Side-chain chemistry at a nanobody interface with ribonuclease DdI

A surface that mixes ionizable groups with aromatic rings poses a double problem: a binder must cover the rings while supplying partners for the polar groups it shields from water. Ribonuclease DdI from Dictyostelium discoideum presents such a site, with histidines, a lysine and a glutamate alongside tryptophan, tyrosine and phenylalanine. All structures and outcomes described here are computed predictions, and none comes from an experiment.

The target sequence is: SSKPGDFDFYLFVQQWIYSYCDSQTCIQNKEREAFTIHGLWPENSDGSYPSFCSGPSFNVNAIQDLEDQLNFDWPSLTGPNTDFWTHEFSKHGTCSITGPITDIHDYFATGIKLYTEFNITAALESENIYPSDSNTYKPVDITNAITTHFGGKPGIQCSSGQLSTVAVCIDKNSLSIMDCPDLQGWSCSGSVKFPSTA

The starting nanobody sequence is: EVQVVESGGGLVQPGGSLRLSCAASGFSFSGGRADIGWYRQAPGNQHERVAIIDFNGRTFYPDSVKGRFTISRDNAKNTGYLQMNSLKSEDTAVYYCATFLESPGLGFRVYWGQGTQVTVSS

Here is the predicted structure of the unmutated complex.
């Protein structure tokens, strides 16, 4: 599981800032009402995954042209963005060097492209699911909104009764959405909040 | 409070050995999904990763230290180690330990130590 390309699909993971920052002390000027990228992760249907594969060392100069966009879309909420990107590439990106993704720049550019394509907020709004400090939503309504809008069944996670994380599953060759298989730990129980404040 | 503290640095002759320790507190290696990494920085250079041990015990090294450095962990003591053998003058640097906590539900966090100086000179 440490060989590049030896995985089934990507998990493209986005996190809701206000849910994360309710449980963590976040850098104040990074808090906003948004999903942001956590990562693009090679995954197997059985829950295993490759990590820290052979590949180039992360170098921020390789993504200099993307940096402003990554600062906004792929921030670390608790520390320097470059530490976060270094880790995400070292652990997950090195294992993603396959046909469609060939280097450091492709990896982060693909993340930005997928983020733009899979606007979770817009998918939820299309079914009248809005951030609110008072409303709660059924998990099935959240996953159905995303499935209807993007055409692939997602995974979701909750923290302290709040929607915290949404993942879409991405075919490793076409980079197109696919149904997520049944992922352990990717479900919420009961009604969930979708907070509009931290 | 989460802390990461390195120790074991010092002055050593070429060909010698040192063992660095990385003691963590404020979270548990046994209950967490912590990866431990060792990095080094010489003046005027960027950080270079010299070893990783993931939460499953798998280890990874760049060619510059492979065969000479060995990373290990003792989860019961909440401590990581870097055994450095056959040291060269090029290994002179400040060595930093980092612990990486990452999971889908908990997000990403990294904790850096303050660094320990390793000097290899005759």
């Amino acid at each position: 599981s440490s060989k590049p390309g030896d995985f089934d699909f990507y998990l493209f993971v986005q996190q809701w800032i206000y849910s994360y920052c309710d449980s963590q002390t976040c850098i104040q000027n990074k808090e906003r009402e948004a999903f942001t990228i956590h990562g693009l992760w090679p995954e197997n249907s059985d829950g295993s995954y490759p990590s820290f594969c052979s590949g180039p060392s992360f170098n921020v100069n390789a993504i200099q042209d993307l940096e402003d966009q990554l600062n906004f879309d792929w921030p670390s909420l608790t520390g320097p963005n470059t530490d976060f990107w270094t880790h995400e590439f070292s652990k997950h990106g090195t294992c993603s060097i396959t046909g469609p993704i060939t280097d450091i720049h492709d990896y982060f550019a693909t993340g930005i492209k997928l983020y733009t394509e899979f606007n979770i907020t817009a998918a939820l709004e299309s079914e009248n699911i809005y951030p609110s400090d008072s409303n709660t939503y059924k998990p099935v309504d959240i996953t159905n909104a995303i499935t209807t809008h993007f055409g692939g069944k997602p995974g979701i996670q909750c923290s302290s009764g709040q929607l915290s994380t949404v993942a879409v599953c991405i075919d490793k060759n076409s980079l197109s959405i696919m149904d997520c298989p049944d992922l352990q730990g990717w479900s919420c129980s009961g009604s969930v909040k979708f907070p509009s404040t931290a | 409070e989460v802390q990461v503290v390195e120790s074991g640095g010092g002055l050593v002759q070429p060909g010698g050995s040192l063992r660095l320790s990385c003691a963590a507190s404020g979270f548990s290696f046994s209950g967490g999904r912590a990866d431990i990494g060792w990095y080094r920085q010489a003046p005027g250079n960027q950080h270079e990763r010299v070893a990783i041990i993931d939460f499953n015990g798998r280890t990874f090294y760049p060619d510059s230290v492979k065969g000479r450095f060995t990373i290990s962990r003792d989860n019961a003591k909440n401590t990581g180690y870097l055994q450095m053998n056959s040291l060269k003058s090029e290994d002179t640097a400040v060595y930093y330990c980092a612990t990486f906590l990452e999971s889908p539900g908990l997000g990403f966090r990294v904790y850096w130590g303050q660094g320990t100086q390793v000097t290899v000179s005759s």

Numbering is sequential along each chain and follows no antibody scheme. Initially, the binder's CDR2 lies against target Y49, S51 and F52, while CDR3 reaches target H38, H87, K91 and H92 and nearby aromatic residues. Each variant carries mutations in the binder and is compared with its parent, the best design up to that point.

P104→L replaces a CDR3 proline that rests against target W41 and W186 and forms a backbone hydrogen bond with target T165. The variant is expected to be a much weaker binder. Its placement on the target is unreliable, but a plausible explanation is that the proline ring holds the loop in a shape that leucine cannot maintain.

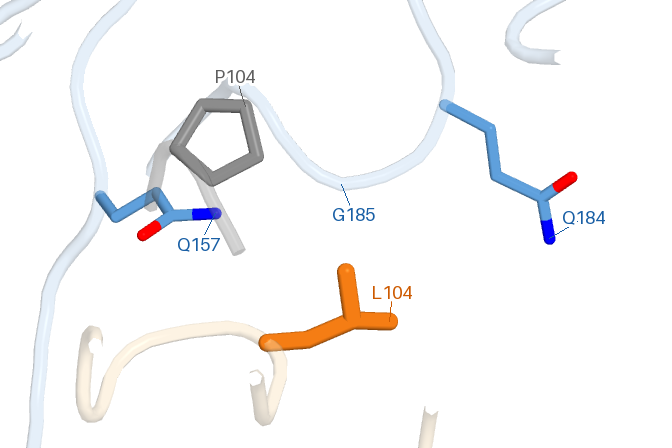
P104→L near target Q157, Q184 and G185, with the old binder overlaid on the new pose, the old side chain gray, the new one orange and target residues blue. The close-ups each come from a single predicted structure, whose polar contacts are dashed; some don't hold up in repeat predictions, and the text doesn't count them.

R58→V removes a CDR2 arginine hydrogen-bonded to target S51, while V110→Y enlarges a CDR3 residue that grazes target D83. A weaker binder is expected, and the complex is poorly defined. Either the lost polar group or the added bulk could be responsible.

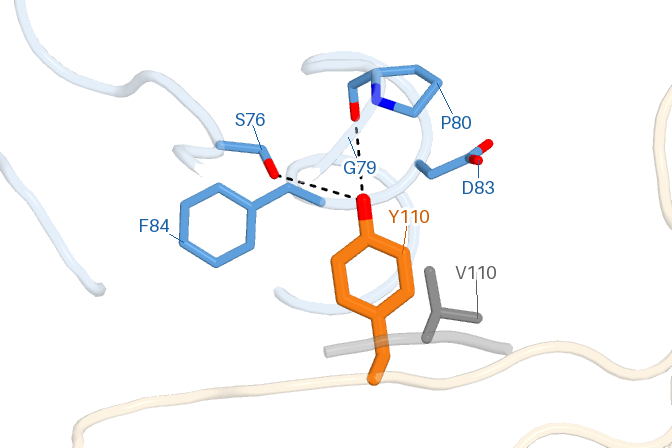
V110→Y near target P80, D83 and F84.

In CDR3, F108→T changes a residue that lies against target D83, F84 and H87, with its backbone bonded to target Y20. This is expected to give a far weaker binder. No dependable binding geometry emerges; threonine is probably too small and polar to cover the surface beneath the phenyl ring.

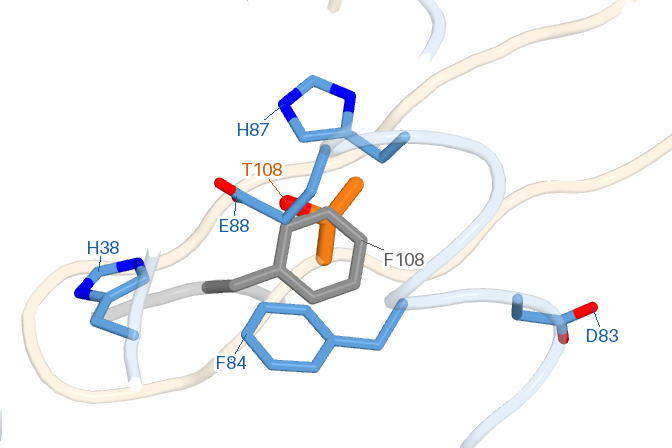
F108→T beside target D83, F84 and H87.

F100→Q and G107→L together alter a CDR3 ring that contacts target H87 and a glycine that brushes target Q15, Y20 and H38. The expectation is a much weaker binder, with no trustworthy placement. Lost aromatic packing and crowding at the glycine are both plausible, and the pair does not separate them.

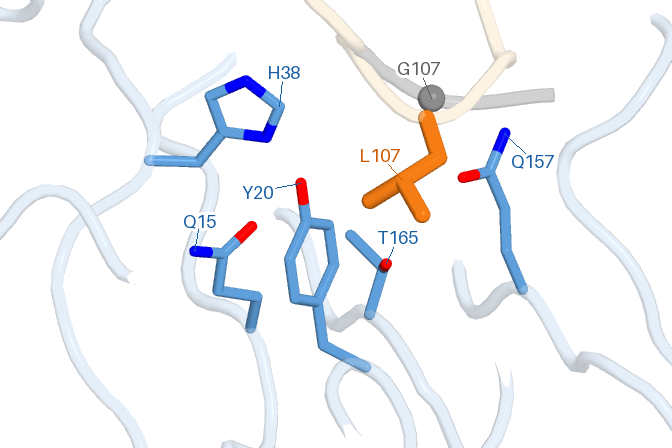
G107→L near target Q15, Y20 and H38, with the old binder overlaid on the new pose.

P104→V puts a compact, branched side chain in place of the proline that meets target W41, W186 and T165. The result is expected to be a weaker binder. Valine touches target Q157 instead, and binder E102 loses its hydrogen bond to target H92, although binder F60 gains contact with target S51. Similar size and hydrophobicity apparently cannot substitute for the ring.

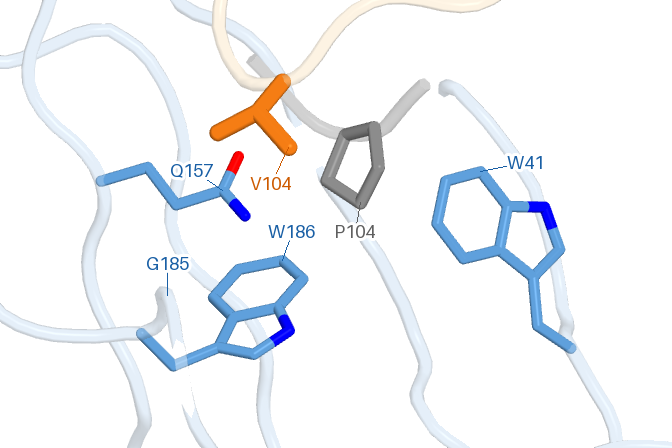
P104→V among target W41, Q157 and W186.

D35→Q in CDR1 and F60→A in CDR2 change two residues that contact target F52; the aspartate also forms a salt bridge with target K91. This variant is expected to be a far weaker binder and cannot be positioned reliably. Removing the charge, removing the ring, or both could account for that.

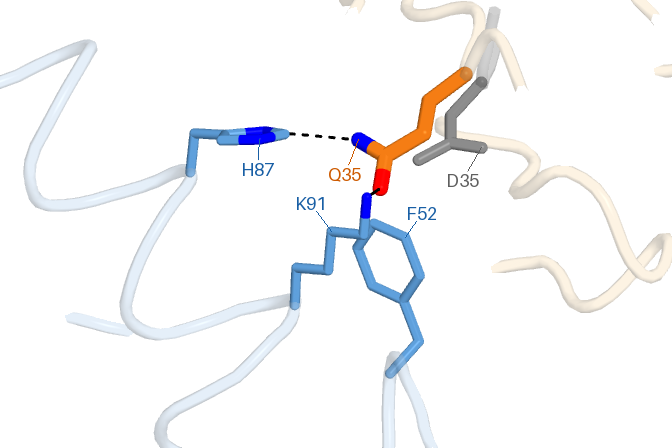
D35→Q with target F52, H87 and K91.

F60→W enlarges the ring against target F52, and S103→V replaces a CDR3 serine in marginal contact with target H38. Together they are expected to make a much weaker binder. The bound arrangement is uncertain, so poor accommodation of either larger side chain remains a conjecture.

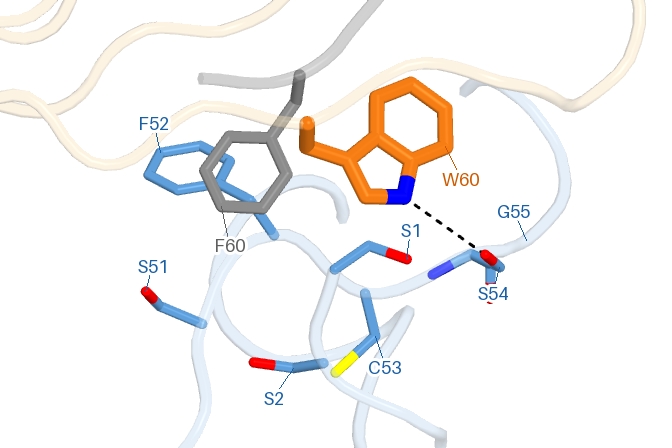
F60→W near target S1, S51 and F52.

E102→N shortens and neutralizes a CDR3 glutamate that hydrogen-bonds to target H38, H87 and H92 and pairs with target K91, despite lying near the like charge of target E88. The variant is expected to be a weaker binder. Asparagine bonds to target H38, H87 and E88 but no longer to K91 or H92, and binder G105 loses its backbone bond to target Q157. Binder framework residue R49 gains contacts with target F52 and C53. The reach and charge of glutamate seem worth more than relief from repulsion.

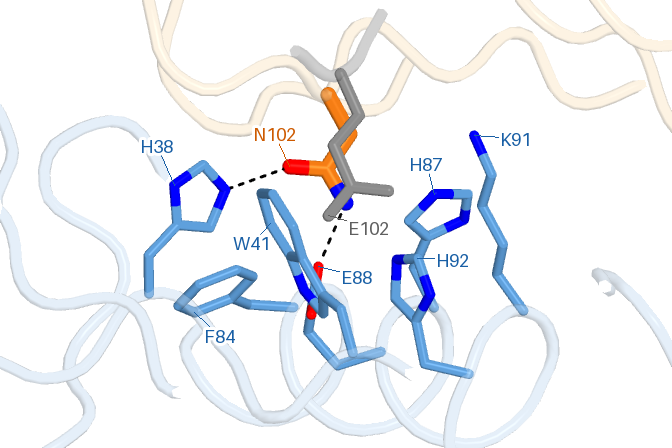
E102→N among target H38, H87, E88, K91 and H92.

F55→P replaces a CDR2 phenylalanine lying against target Y49. A weaker binder is expected here, though with some doubt. Proline makes no persistent contact, and the nanobody shifts. Binder R58 gains bonds to target Y49, but binder E102 loses its links to target K91 and H92, suggesting that a constraint in CDR2 can disturb CDR3.

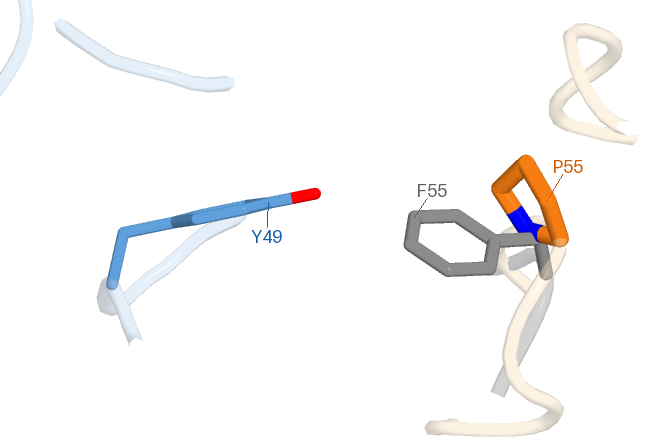
F55→P beside target Y49.

Two CDR2 mutations, N56→Y and F60→H, change an asparagine with no lasting contact and the phenylalanine against target F52. The variant is expected to be a much stronger binder and becomes the parent. Binder Y56 lies against target Y49, while binder H60 touches target S1 and F52 and hydrogen-bonds to the backbone of target S51 and F52. Binder R58 also gains a bond to the target Y49 backbone, and binder E102 meets target W41. Rings bearing polar groups appear to suit this loop, although neither mutation can be credited alone.

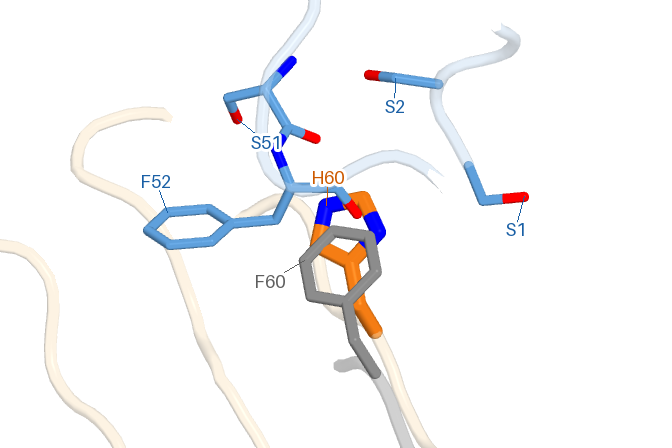
F60→H with target S1, S2, S51 and F52.

L106→G removes a CDR3 side chain that only skims target Y20. The design is expected to be a far weaker binder, and its position is unresolved. So slight a contact does not explain the loss; glycine may make the loop too flexible.

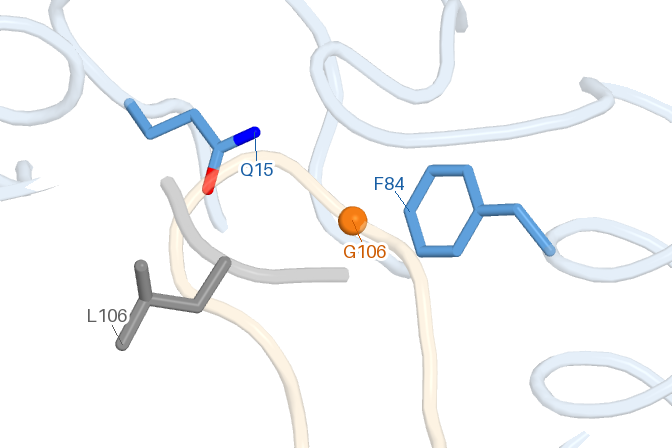
L106→G near target Q15 and F84, with the old binder overlaid on the new pose.

R58→H changes the arginine bonded to the target Y49 backbone, and P104→R replaces the proline contacting target W41, Q157, T165 and W186. The combination is expected to be a weaker binder. Binder H58 has no stable partner, while binder R104 meets target W41, Y49, K91 and H92 and forms a salt bridge with target E43. The nanobody moves, and binder S103 gains contacts as binder E102 loses its bonds to target H38 and H87. The new interactions apparently fail to repay those displaced, though either mutation may contribute.

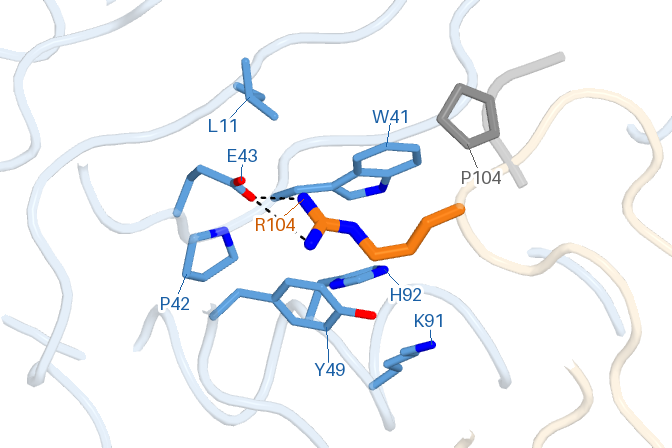
P104→R near target W41, E43, Y49 and K91, with the old binder overlaid on the new pose.

F55→S alters a phenylalanine that, in this parent, has no consistent target contact. The variant is expected to be about as strong a binder as the parent, which is retained. Serine hydrogen-bonds to target Y49 and binder Y56 to the target G47 backbone, but binder H60 loses its hold on target F52. Gains and losses seem to cancel.

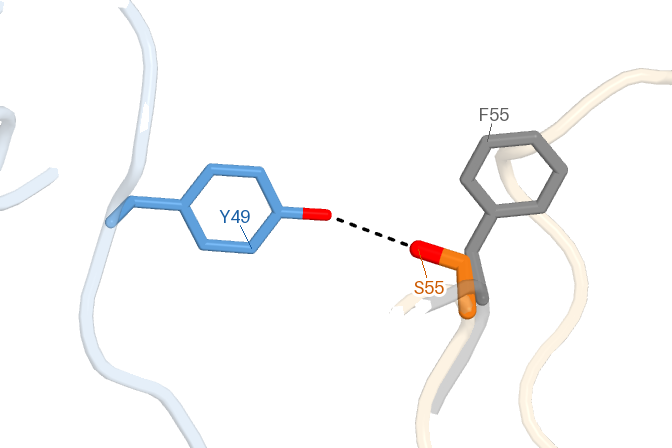
F55→S beside target Y49.

L106→R puts a long, charged side chain where leucine lightly touches target Y20. A stronger binder is expected, and the mutation is carried forward. The arginine's backbone bonds to target Y20, and binder R109 gains a bond to the target T25 backbone. With no new salt bridge, the benefit may come from how the loop settles.

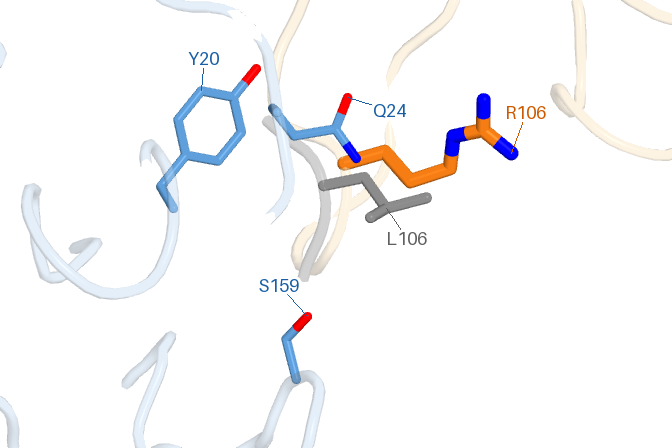
L106→R near target Y20, Q24 and S159.

F108→L replaces the ring against target F84 and H87, at a position whose backbone now bonds to target T78. This change is expected to yield a weaker binder. Leucine keeps both packing partners, but its backbone bonds to target Y20 instead. Binder P104 loses its bond to target T165 and binder R109 its contacts with target T25 and T78, despite new bonds from binder R58 and G105. As with threonine, the result suggests that a broad, flat ring fits better here.

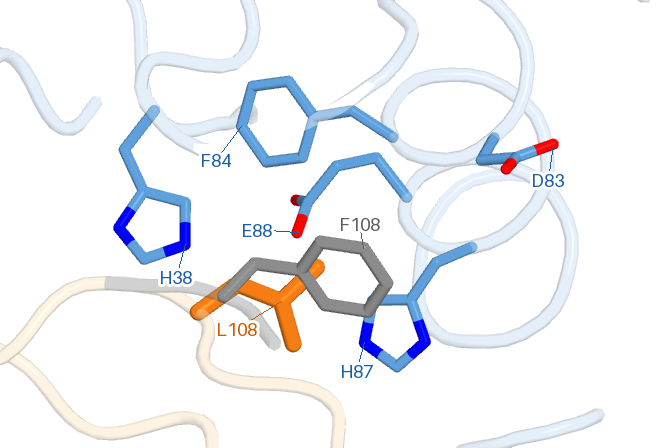
F108→L beside target F84 and H87.

P104→N introduces an amide where proline meets target W41, Q157, T165 and W186. The variant is expected to be a much weaker binder, with no credible bound arrangement. Asparagine presumably offers neither the backbone restraint nor the nonpolar face of proline.

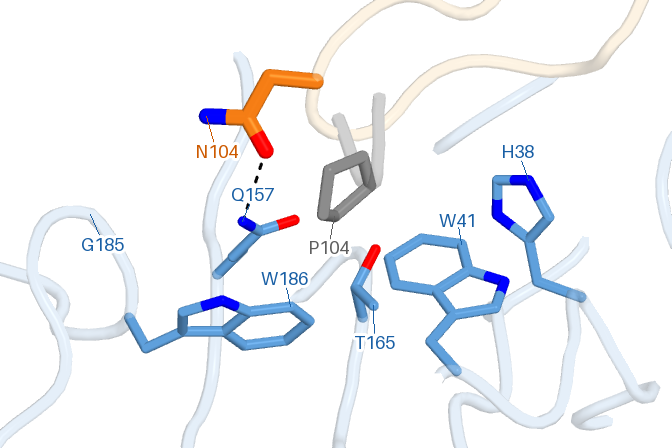
P104→N among target W41, Q157, T165 and W186.

G105→L adds a side chain to a CDR3 glycine whose backbone bonds to target Q157. The resulting design is expected to be a stronger binder and becomes the parent. In place of that bond, leucine lies along target Q157, C158 and S159, probably covering strand surface that glycine leaves exposed.

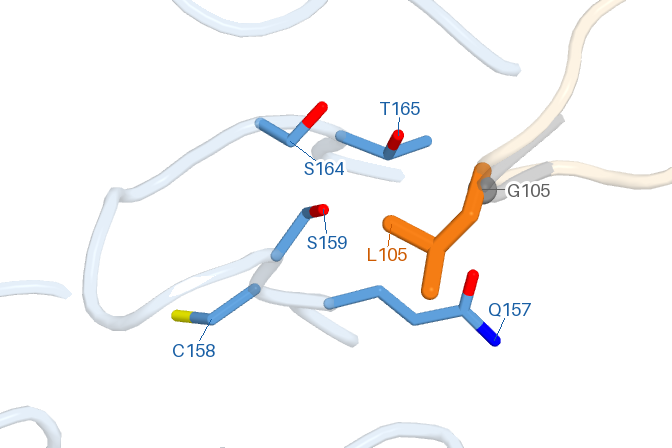
G105→L alongside target Q157, C158 and S159.

P104→M and G107→Y change the proline against target W41, Q157 and W186 and the glycine grazing target Q15, Y20 and H38. A far weaker binder is expected, and no reliable complex results. The loss agrees with the other proline replacements, although crowding by tyrosine may also contribute.

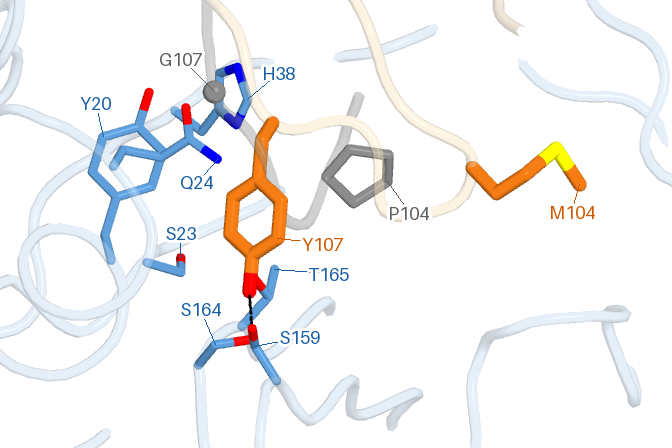
G107→Y and P104→M near target Y20, Q24, H38 and T165.

The best design overall combines N56→Y, F60→H, G105→L and L106→R. It has a confidently modelled interface and is expected to be a much stronger binder than the starting nanobody.

Its sequence is: EVQVVESGGGLVQPGGSLRLSCAASGFSFSGGRADIGWYRQAPGNQHERVAIIDFYGRTHYPDSVKGRFTISRDNAKNTGYLQMNSLKSEDTAVYYCATFLESPLRGFRVYWGQGTQVTVSS

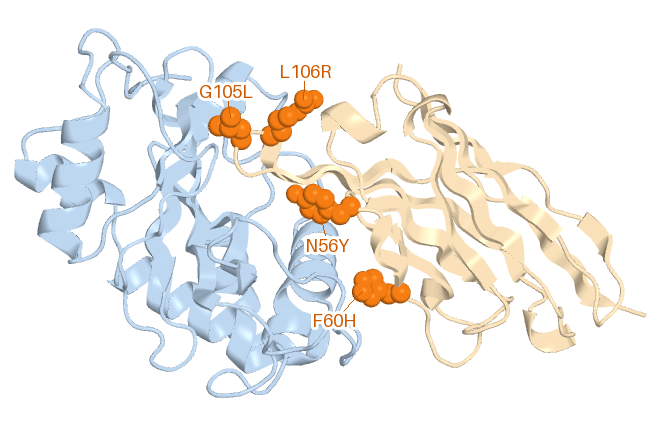
The whole final complex, with the target pale blue, the binder pale orange and side chains that differ from the start as orange spheres.

Against this target, the predictions favor three anchors in the binder's CDR3: glutamate at 102 for target H38, H87, H92 and K91, proline at 104 against target W41 and W186, and phenylalanine at 108 over target F84 and H87. Beside them, they favor leucine at 105 along target Q157 to S159, and arginine at 106 near target Y20 and Q24. In CDR2, tyrosine at 56 and histidine at 60 are favored as a pair, offering packing and hydrogen bonds to the target loop from Y49 to F52, while position 55 tolerates serine in that setting.

The predictions argue against replacing binder P104, shortening and neutralizing E102, shrinking F108, placing glycine at 106 and, less certainly, placing proline at 55. They also support retaining binder D35, R58, F100, S103, G107 and V110, though that evidence comes only from paired mutations. Added contacts appear most useful when the three anchors stay in place.